# Fitting an antibody Fv to a Bacillaceae glutaredoxin-domain protein

The binder covers a cysteine-bearing loop, the helix that follows it, and neighbouring polar and hydrophobic patches on a glutaredoxin domain-containing protein from Bacillaceae. Every structure and binding effect described here is computed, not measured.

Target: MSTSIIVYTQQSCSHCHRQMEWMNKKHIPFEERDISNEDCRNEFLDLEGKGTPLTLLKSKNTNEIITGFNEKMLAKRLLLD

Starting Fv: VH: EVQLQQSGPDLVKPGASVKISCKTSGYTFTDYFIHWVKQSHGKSLEWIGGIYPKDGSASYNQKFKDKATMTVDKSSSTGYMELRSLTSEDSAVYYCTREEVSEEGYIGLAYWGQGTLVTVSS VL: DIQMTQTTSSLSASLGDRVTITCSASQGVGNFLNWYQQKPDGTVKLLIYYSDELASGVPSRFSGSGSGTDYSLTISNLEPEDIATYYCQQILLPPYTFGGGTKLEIK

Structure prediction before any mutation:
């Protein structure tokens, strides 16, 4: 509802594919931003991104960054049940 | 431990095709991209492409999209690359590699096969 | 395509030397720069990822540095097993291009 989710990715990144599969299976909506695109890449670097996937959680009062496909952390932050 | 074992060397005629195998072990085959890399004699390495075995999605270097076809066989944990319409410029050593990932994300090509020599004779 | 250039194709050094191998990119690649070692028998292994991080099992005498377009690999105390060809690779934008390689020989 109040949380928007952006996942920064690369095409040849297995954990990027696995994370997006996991999010789709859990019915978690998100926007994929491939860093091959210059604007998406600049956003990734402004977030001090190092590797992909990188997940940005934007809520009303906070922005949170999750590095890599950390299934436990993502479940904790994104699933209500 | 992770192992990538490639098929042996091939001597082939111009215009023919060759299919190189890359048998993997020591990990879950569908979890990681397999990449292919060309090394011509006395020249640098060239990235050919990568394939994700879980769903077969592939990304090719545009230079090789009309030359190479990557496939996988999940039941045998084996990747394949077929090279078609061979010319002398295709004579090279071909490597399969597997990606690695850290806690911070995608790293690059950490595991390499032993290479397969393809020689295209006139 | 991003072009990766290693201007030194061959380099000779003595055991115990500090050796530096350079690599430049035709445009910025940030942290998306790796180094590989290829032994004379053709065996390839990843040495450095994210421009300066040591891969698993790589001795601490290897180090990487650089950002933007200019990168280097340093061997602080050359040992006999370091005879190899060293390649940089950018992993930012496909095609993921390699440098031309620097062959390291011991005098």
């Amino acid at each position: 509802m109040s949380t928007s989710i952006i996942v920064y990715t690369q095409q040849s990144c297995s954990h990027c594919h696995r994370q997006m599969e996991w999010m789709n299976k859990k019915h978690i909506p998100f926007e994929e931003r491939d860093i091959s695109n210059e604007d998406c890449r600049n956003e990734f670097l402004d977030l001090e991104g190092k590797g992909t996937p990188l997940t940005l959680l934007k809520s009303k009062n906070t922005n949170e960054i999750i590095t890599g496909f950390n299934e436990k952390m993502l479940a904790k932050r994104l699933l209500l049940d | 431990e992770v192992q990538l074992q490639q098929s042996g060397p091939d001597l082939v005629k111009p215009g023919a095709s060759v299919k190189i195998s890359c048998k993997t072990s020591g990990y879950t085959f569908t979890d990681y991209f397999i990449h292919w890399v060309k090394q011509s004699h006395g020249k640098s390495l060239e990235w050919i492409g990568g394939i994700y075995p879980k769903d077969g999605s592939a990304s090719y270097n545009q230079k090789f999209k009309d030359k190479a076809t990557m496939t996988v066989d999940k039941s045998s944990s084996t990747g394949y690359m077929e090279l078609r319409s061979l010319t002398s410029e295709d004579s090279a050593v071909y490597y399969c590699t597997r990606e690695e990932v850290s806690e911070e994300g995608y790293i690059g090509l950490a595991y390499w096969g032993q290479g397969t020599l393809v020689t295209v004779s006139s | 395509d991003i072009q990766m250039t290693q201007t030194t194709s061959s380099l000779s050094a003595s055991l115990g030397d500090r050796v530096t191998i350079t690599c430049s990119a035709s445009q910025g690649v940030g942290n998306f720069l790796n180094w590989y070692q290829q032994k004379p028998d053709g065996t390839v292994k990843l040495l450095i990822y994210y421009s300066d991080e040591l891969a698993s099992g790589v001795p601490s005498r290897f180090s990487g540095s650089g950002s933007g377009t200019d990168y280097s690999l340093t061997i602080s105390n050359l040992e006999p097993e370091d005879i190899a060809t060293y390649y940089c690779q950018q992993i930012l934008l496909p095609p993921y291009t390699f440098g031309g390689g620097t062959k390291l020989e011991i005098k």

Binder residues are marked HC (heavy chain) or LC (light chain), and unmarked residues are the target's. Numbering is sequential along each chain. Each step modifies the incumbent, the best design so far.

## Step 1: HC Y106F

Problem: Does HC Y106F compromise predicted binding?

Solution: No, it strengthens it, and becomes the incumbent. In CDR-H3, HC Tyr106 packs against Cys13 and makes a backbone hydrogen bond with Thr52. Phenylalanine only grazes Gln10, Ser12 and Thr52, so local contacts do not explain the gain. It may arise elsewhere, as HC Ser59 engages Gln11 and Ser12, and LC Pro94 meets Gln11.

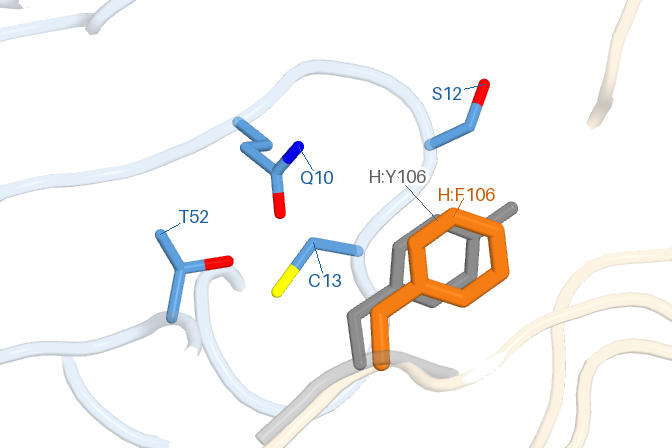
HC Y106F near Gln10, Ser12, Cys13 and Thr52, with the old side chain gray, the new orange and target residues blue. In every panel, a dashed line is a polar contact in that particular model; the text counts only contacts that most of the models share.

## Step 2: HC Y32E

Problem: Does HC Y32E gain or lose affinity relative to the incumbent?

Solution: It loses predicted affinity. The CDR-H1 tyrosine brushes Ser14 and Arg18, whereas glutamate hydrogen-bonds to the first and forms a salt bridge with the second. Stripping water from a carboxylate may cost more than these bonds repay, and HC Ser59 also loses its bond to Ser12.

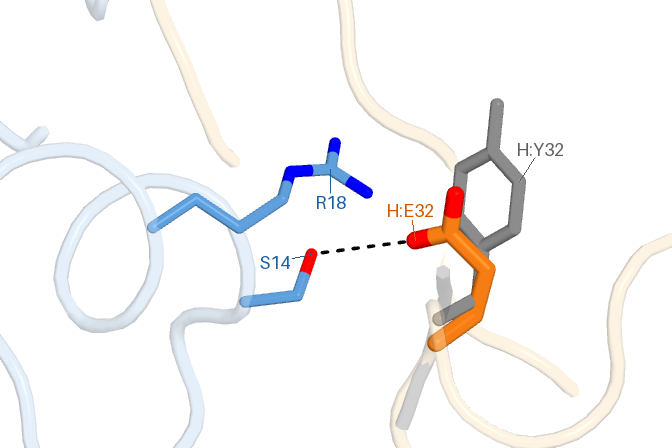
HC Y32E beside Ser14 and Arg18.

## Step 3: HC K54R/S57G/F106Y and LC L92E

Problem: Is the HC K54R/S57G/F106Y and LC L92E variant a weaker or stronger partner?

Solution: Far weaker, the prediction says. In the incumbent, HC Lys54 pairs with Glu21, HC Ser57 and HC Phe106 touch lightly, and LC Leu92 rests against Arg41. The variant cannot be placed reliably on the target, and no single substitution can be blamed.

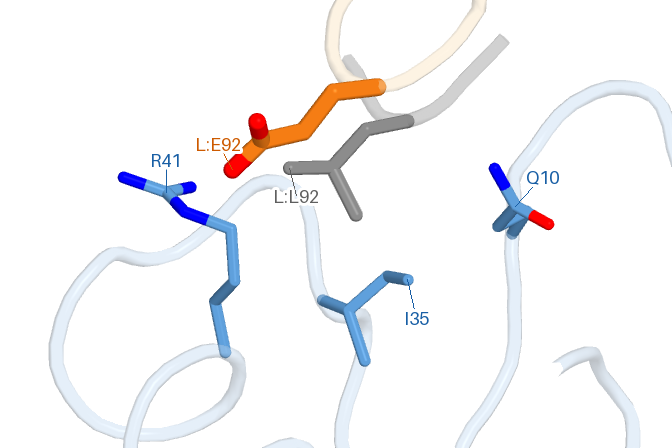
LC L92E with Gln10, Ile35 and Arg41.

## Step 4: HC F33M

Problem: Does HC F33M undermine what the incumbent does well?

Solution: Yes, predicted binding falls sharply. The CDR-H1 ring lies across Ser12, Cys13, Ser14 and His17, while methionine reaches only the serines. Hydrogen bonds from HC Glu99 to the Ser14 backbone and from HC Ser59 to Ser12 also vanish. The flexible side chain may support this surrounding network poorly.

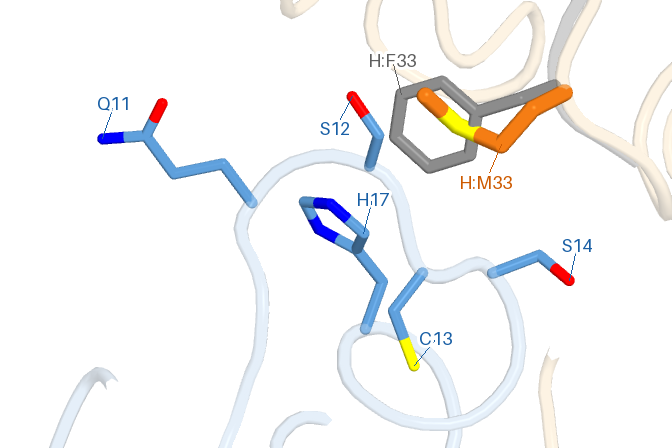
HC F33M against Gln11, Ser12, Cys13, Ser14 and His17.

## Step 5: LC L92T

Problem: Does LC L92T make the binder stickier?

Solution: No, it is predicted to be far less sticky. In CDR-L3, leucine packs against Arg41 while its backbone bonds to Gln10. With threonine, no dependable binding arrangement emerges. A shorter, polar residue branching near the backbone may fail to preserve that fit.

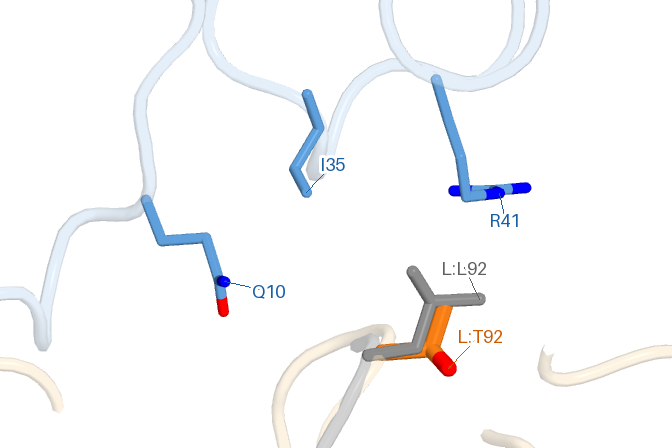
LC L92T with Gln10, Ile35 and Arg41.

## Step 6: HC S59R

Problem: Does HC S59R compromise binding?

Solution: Yes, predicted binding is compromised. Arginine keeps this CDR-H2 position against Gln11 but gives up serine's hydrogen bond to Ser12, and LC Tyr96 loses its bond to the Gln11 backbone. A short hydroxyl side chain probably suits the spacing better.

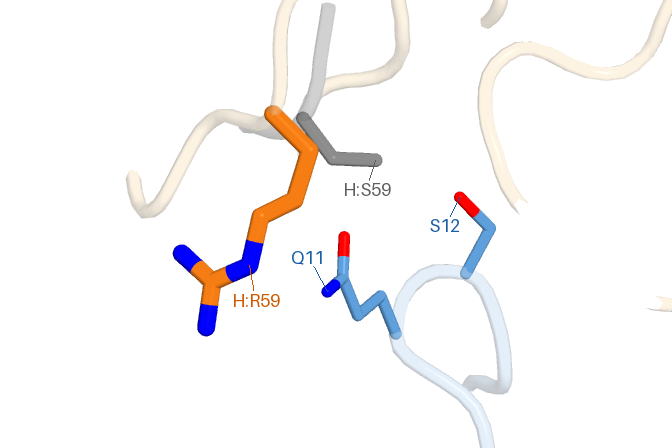
HC S59R beside Gln11 and Ser12.

## Step 7: HC V101H

Problem: Does HC V101H gain or lose affinity?

Solution: It gains predicted affinity and becomes the incumbent. Valine in CDR-H3 packs only against His15, while histidine also reaches Cys13. Its flat, polar ring plausibly covers this loop-to-helix junction better. LC Asn31 also gains a hydrogen bond to the Lys50 backbone.

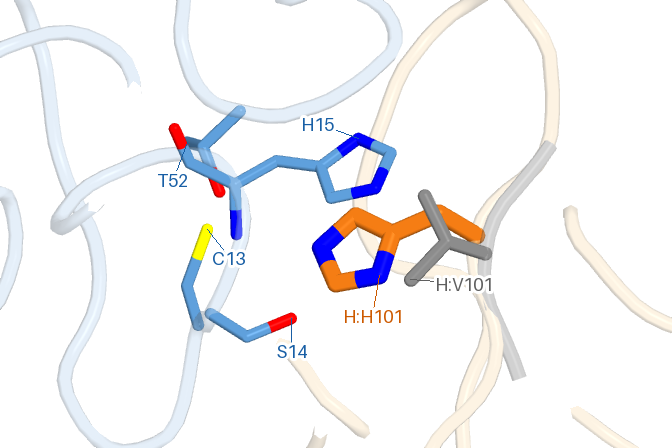
HC V101H among Cys13, Ser14, His15 and Thr52.

## Step 8: HC D31E

Problem: Is HC D31E a weaker or stronger partner?

Solution: Apparently neither, by prediction, so the incumbent stays. Both residues hydrogen-bond to Ser14 through their backbone, which likely makes the extra side-chain length unimportant.

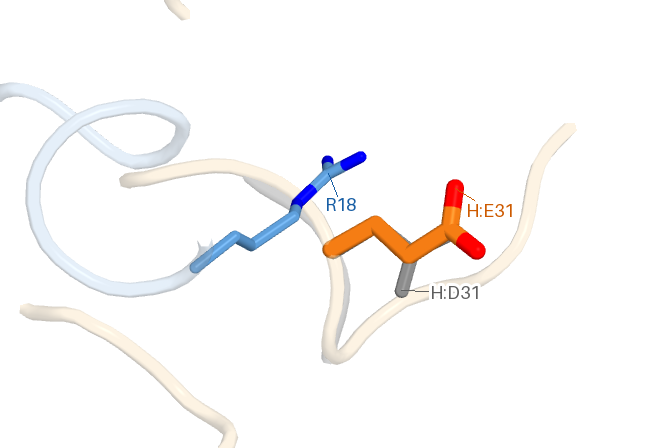
HC D31E near Arg18.

## Step 9: HC D31T/F33W/D55Q/E103L

Problem: Does HC D31T/F33W/D55Q/E103L undermine the incumbent's strengths?

Solution: Yes, it weakens predicted binding. HC Gln55 replaces a like-charge encounter with Glu21 by a hydrogen bond, and HC Trp33 bonds to His17 but leaves Cys13. HC Thr31 and HC Leu103 change little locally. As in step 4, HC Glu99 loses its bond to the Ser14 backbone, a possible cause, though these substitutions cannot be separated.

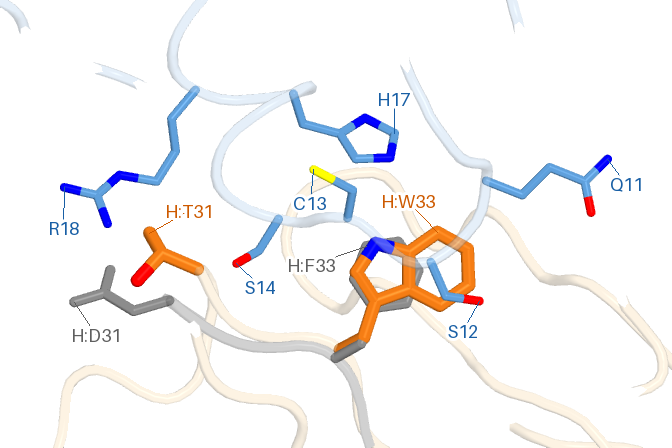
HC F33W/D31T with Gln11, Ser12, Cys13, Ser14, His17 and Arg18.

## Step 10: LC G30A

Problem: Does LC G30A make the binder stickier?

Solution: Yes, it is predicted to be stickier and becomes the incumbent. Glycine in CDR-L1 makes no lasting contact, whereas alanine's methyl meets Leu45. This hydrophobic contact, perhaps with a stiffer loop, seems to outweigh lost hydrogen bonds from LC Asn31 to Lys50 and from LC Leu92 to Gln10.

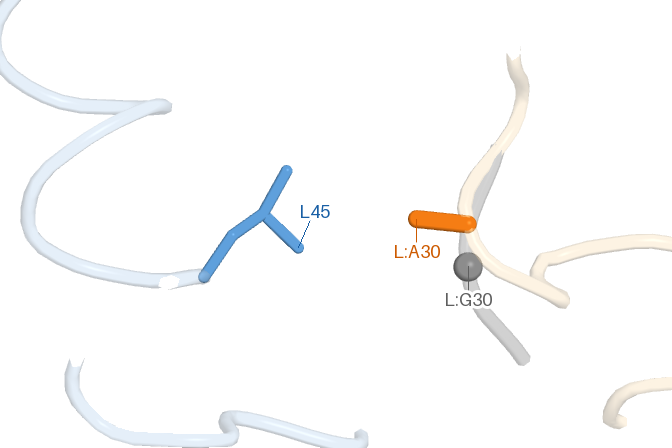
LC G30A beside Leu45.

## Step 11: HC F33L/A58T/E99D and LC P94E

Problem: Does HC F33L/A58T/E99D with LC P94E compromise binding?

Solution: No, it strengthens predicted binding, and the whole set enters the incumbent. LC Glu94 trades proline's packing on Gln11 for hydrogen bonds to Ser12's side chain and backbone. HC Asp99 retains the bonds to Ser14. HC Leu33 leaves Cys13 and His17 but adds a backbone bond to Ser14, while HC Thr58 makes no lasting contact. Nearby, HC Tyr32 bonds to His15. Richer hydrogen bonding may explain the gain, but no substitution earns individual credit.

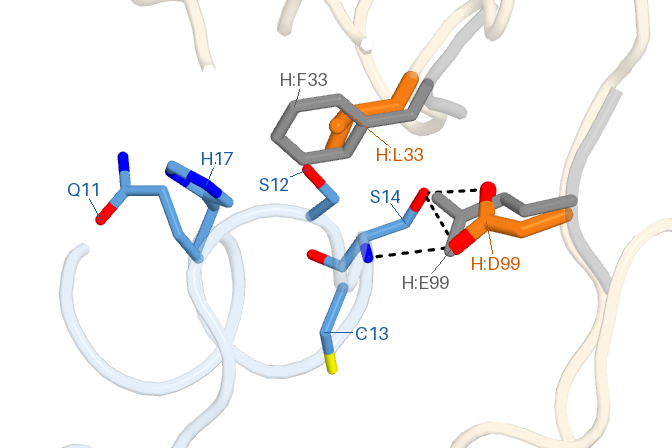
HC F33L/E99D with Gln11, Ser12, Cys13, Ser14 and His17.

## Step 12: HC F106M

Problem: Does HC F106M gain or lose affinity?

Solution: Neither is predicted, and the incumbent stays. In this background, HC Phe106 packs against Cys13 and shares a backbone hydrogen bond with Thr52. Methionine does both, suggesting that nonpolar bulk suffices without a ring.

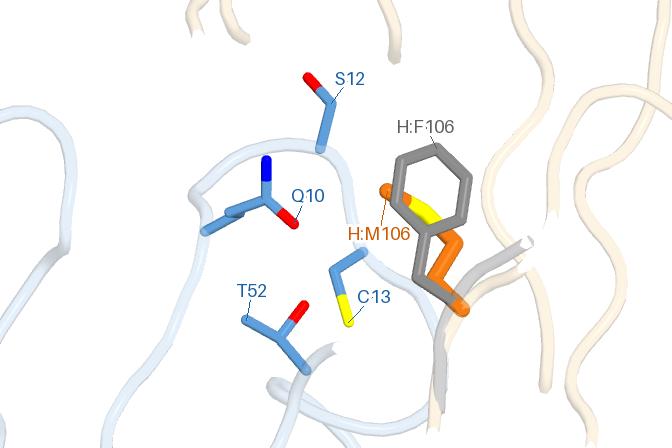
HC F106M near Gln10, Ser12, Cys13 and Thr52.

## Step 13: LC I91L

Problem: Is LC I91L a weaker or stronger partner?

Solution: The two are predicted to be about equal, so isoleucine stays. This CDR-L3 position bonds to Gln10 through its backbone, which either isomer can supply.

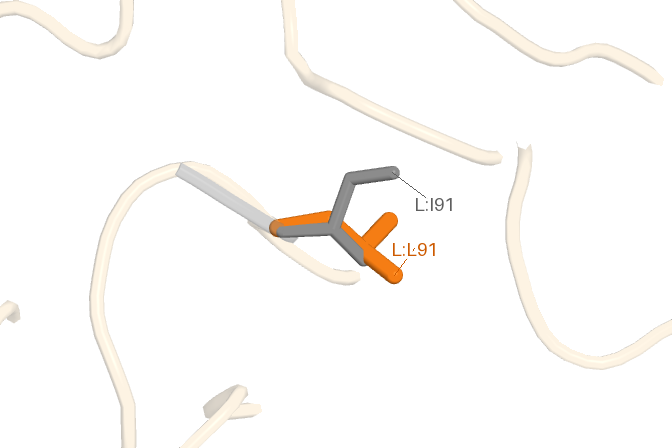
LC I91L, with no target residue close enough to be drawn.

## Step 14: HC L33F

Problem: Does HC L33F undermine the incumbent?

Solution: No, predicted binding keeps pace, and leucine stays. The ring regains Cys13 and His17, but HC Tyr32 loses its bond to His15, while HC His35 and HC Trp47 leave Ser12. These effects may cancel. Leucine therefore seems not to drive the gain in step 11, and lost ring contacts alone probably do not explain step 4.

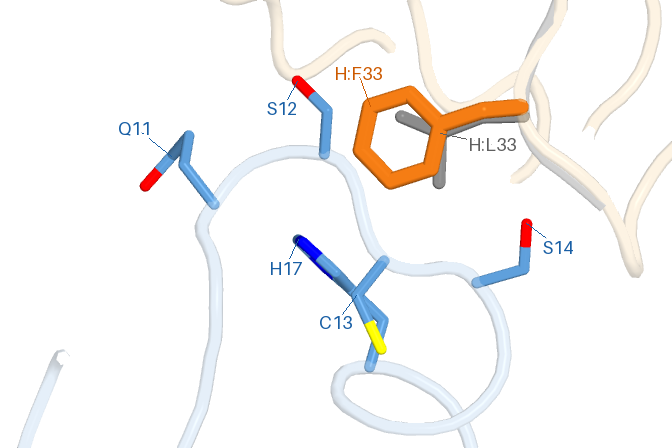
HC L33F against Gln11, Ser12, Cys13, Ser14 and His17.

## Step 15: HC Y32M/G105D and LC Y50T/L92D

Problem: Does HC Y32M/G105D with LC Y50T/L92D make the binder stickier?

Solution: No, far less sticky by prediction. HC Met32 keeps tyrosine's packing but not its bond to His15. LC Thr50 only skims Lys50, where tyrosine packs, and HC Asp105 brushes the same lysine. LC Asp92 exchanges leucine's contacts for a salt bridge with Arg41. CDR-H3 also loses backbone bonds to Thr52 and Thr67. The losses plausibly outweigh the new bridge, though blame cannot be apportioned.

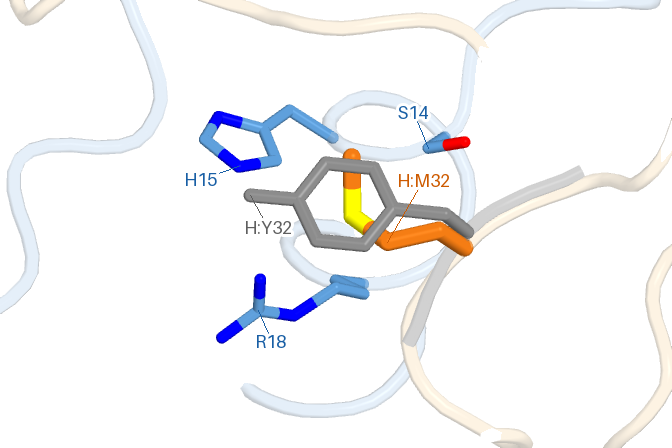
HC Y32M beside Ser14, His15 and Arg18.

## What this target wants

The best design is the incumbent from step 11, carrying HC F33L/A58T/E99D/V101H/Y106F and LC G30A/P94E. Its modelled interface is confident, and its predicted binding is far better than the starting design's.

Final Fv: VH: EVQLQQSGPDLVKPGASVKISCKTSGYTFTDYLIHWVKQSHGKSLEWIGGIYPKDGSTSYNQKFKDKATMTVDKSSSTGYMELRSLTSEDSAVYYCTRDEHSEEGFIGLAYWGQGTLVTVSS VL: DIQMTQTTSSLSASLGDRVTITCSASQGVANFLNWYQQKPDGTVKLLIYYSDELASGVPSRFSGSGSGTDYSLTISNLEPEDIATYYCQQILLEPYTFGGGTKLEIK

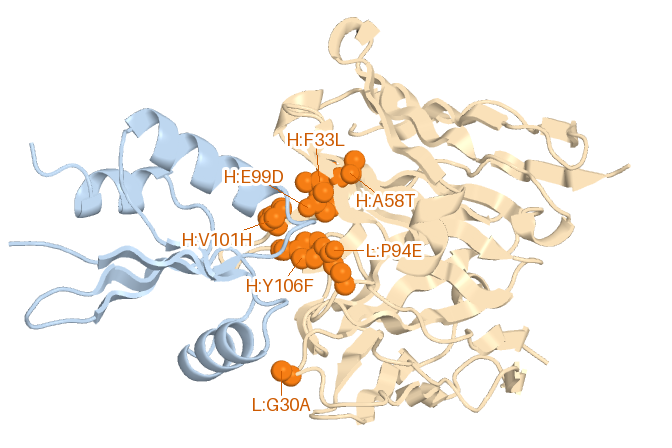
The final complex, with the target pale blue, the binder pale orange and side chains that differ from the start as orange spheres.

The predictions favor a close polar fit around Ser12 through His15. The best design supplies acidic hydrogen-bond acceptors at LC 94 and HC 99, tyrosine at HC 32 and histidine at HC 101. Leucine or phenylalanine serves at HC 33, and phenylalanine or methionine at HC 106.

Around this centre, they favor alanine at LC 30 against Leu45, leucine at LC 92 against Arg41 and serine at HC 59. The design also retains HC Lys54 opposite Glu21 and LC Tyr50 against Lys50, though neither is tested alone. HC 31 and LC 91 tolerate conservative swaps.

They disfavor methionine at HC 33, arginine at HC 59 and glutamate at HC 32. Every variant replacing LC Leu92 fares far worse, and a new salt bridge to Arg18 or Arg41 is no assurance of better predicted binding.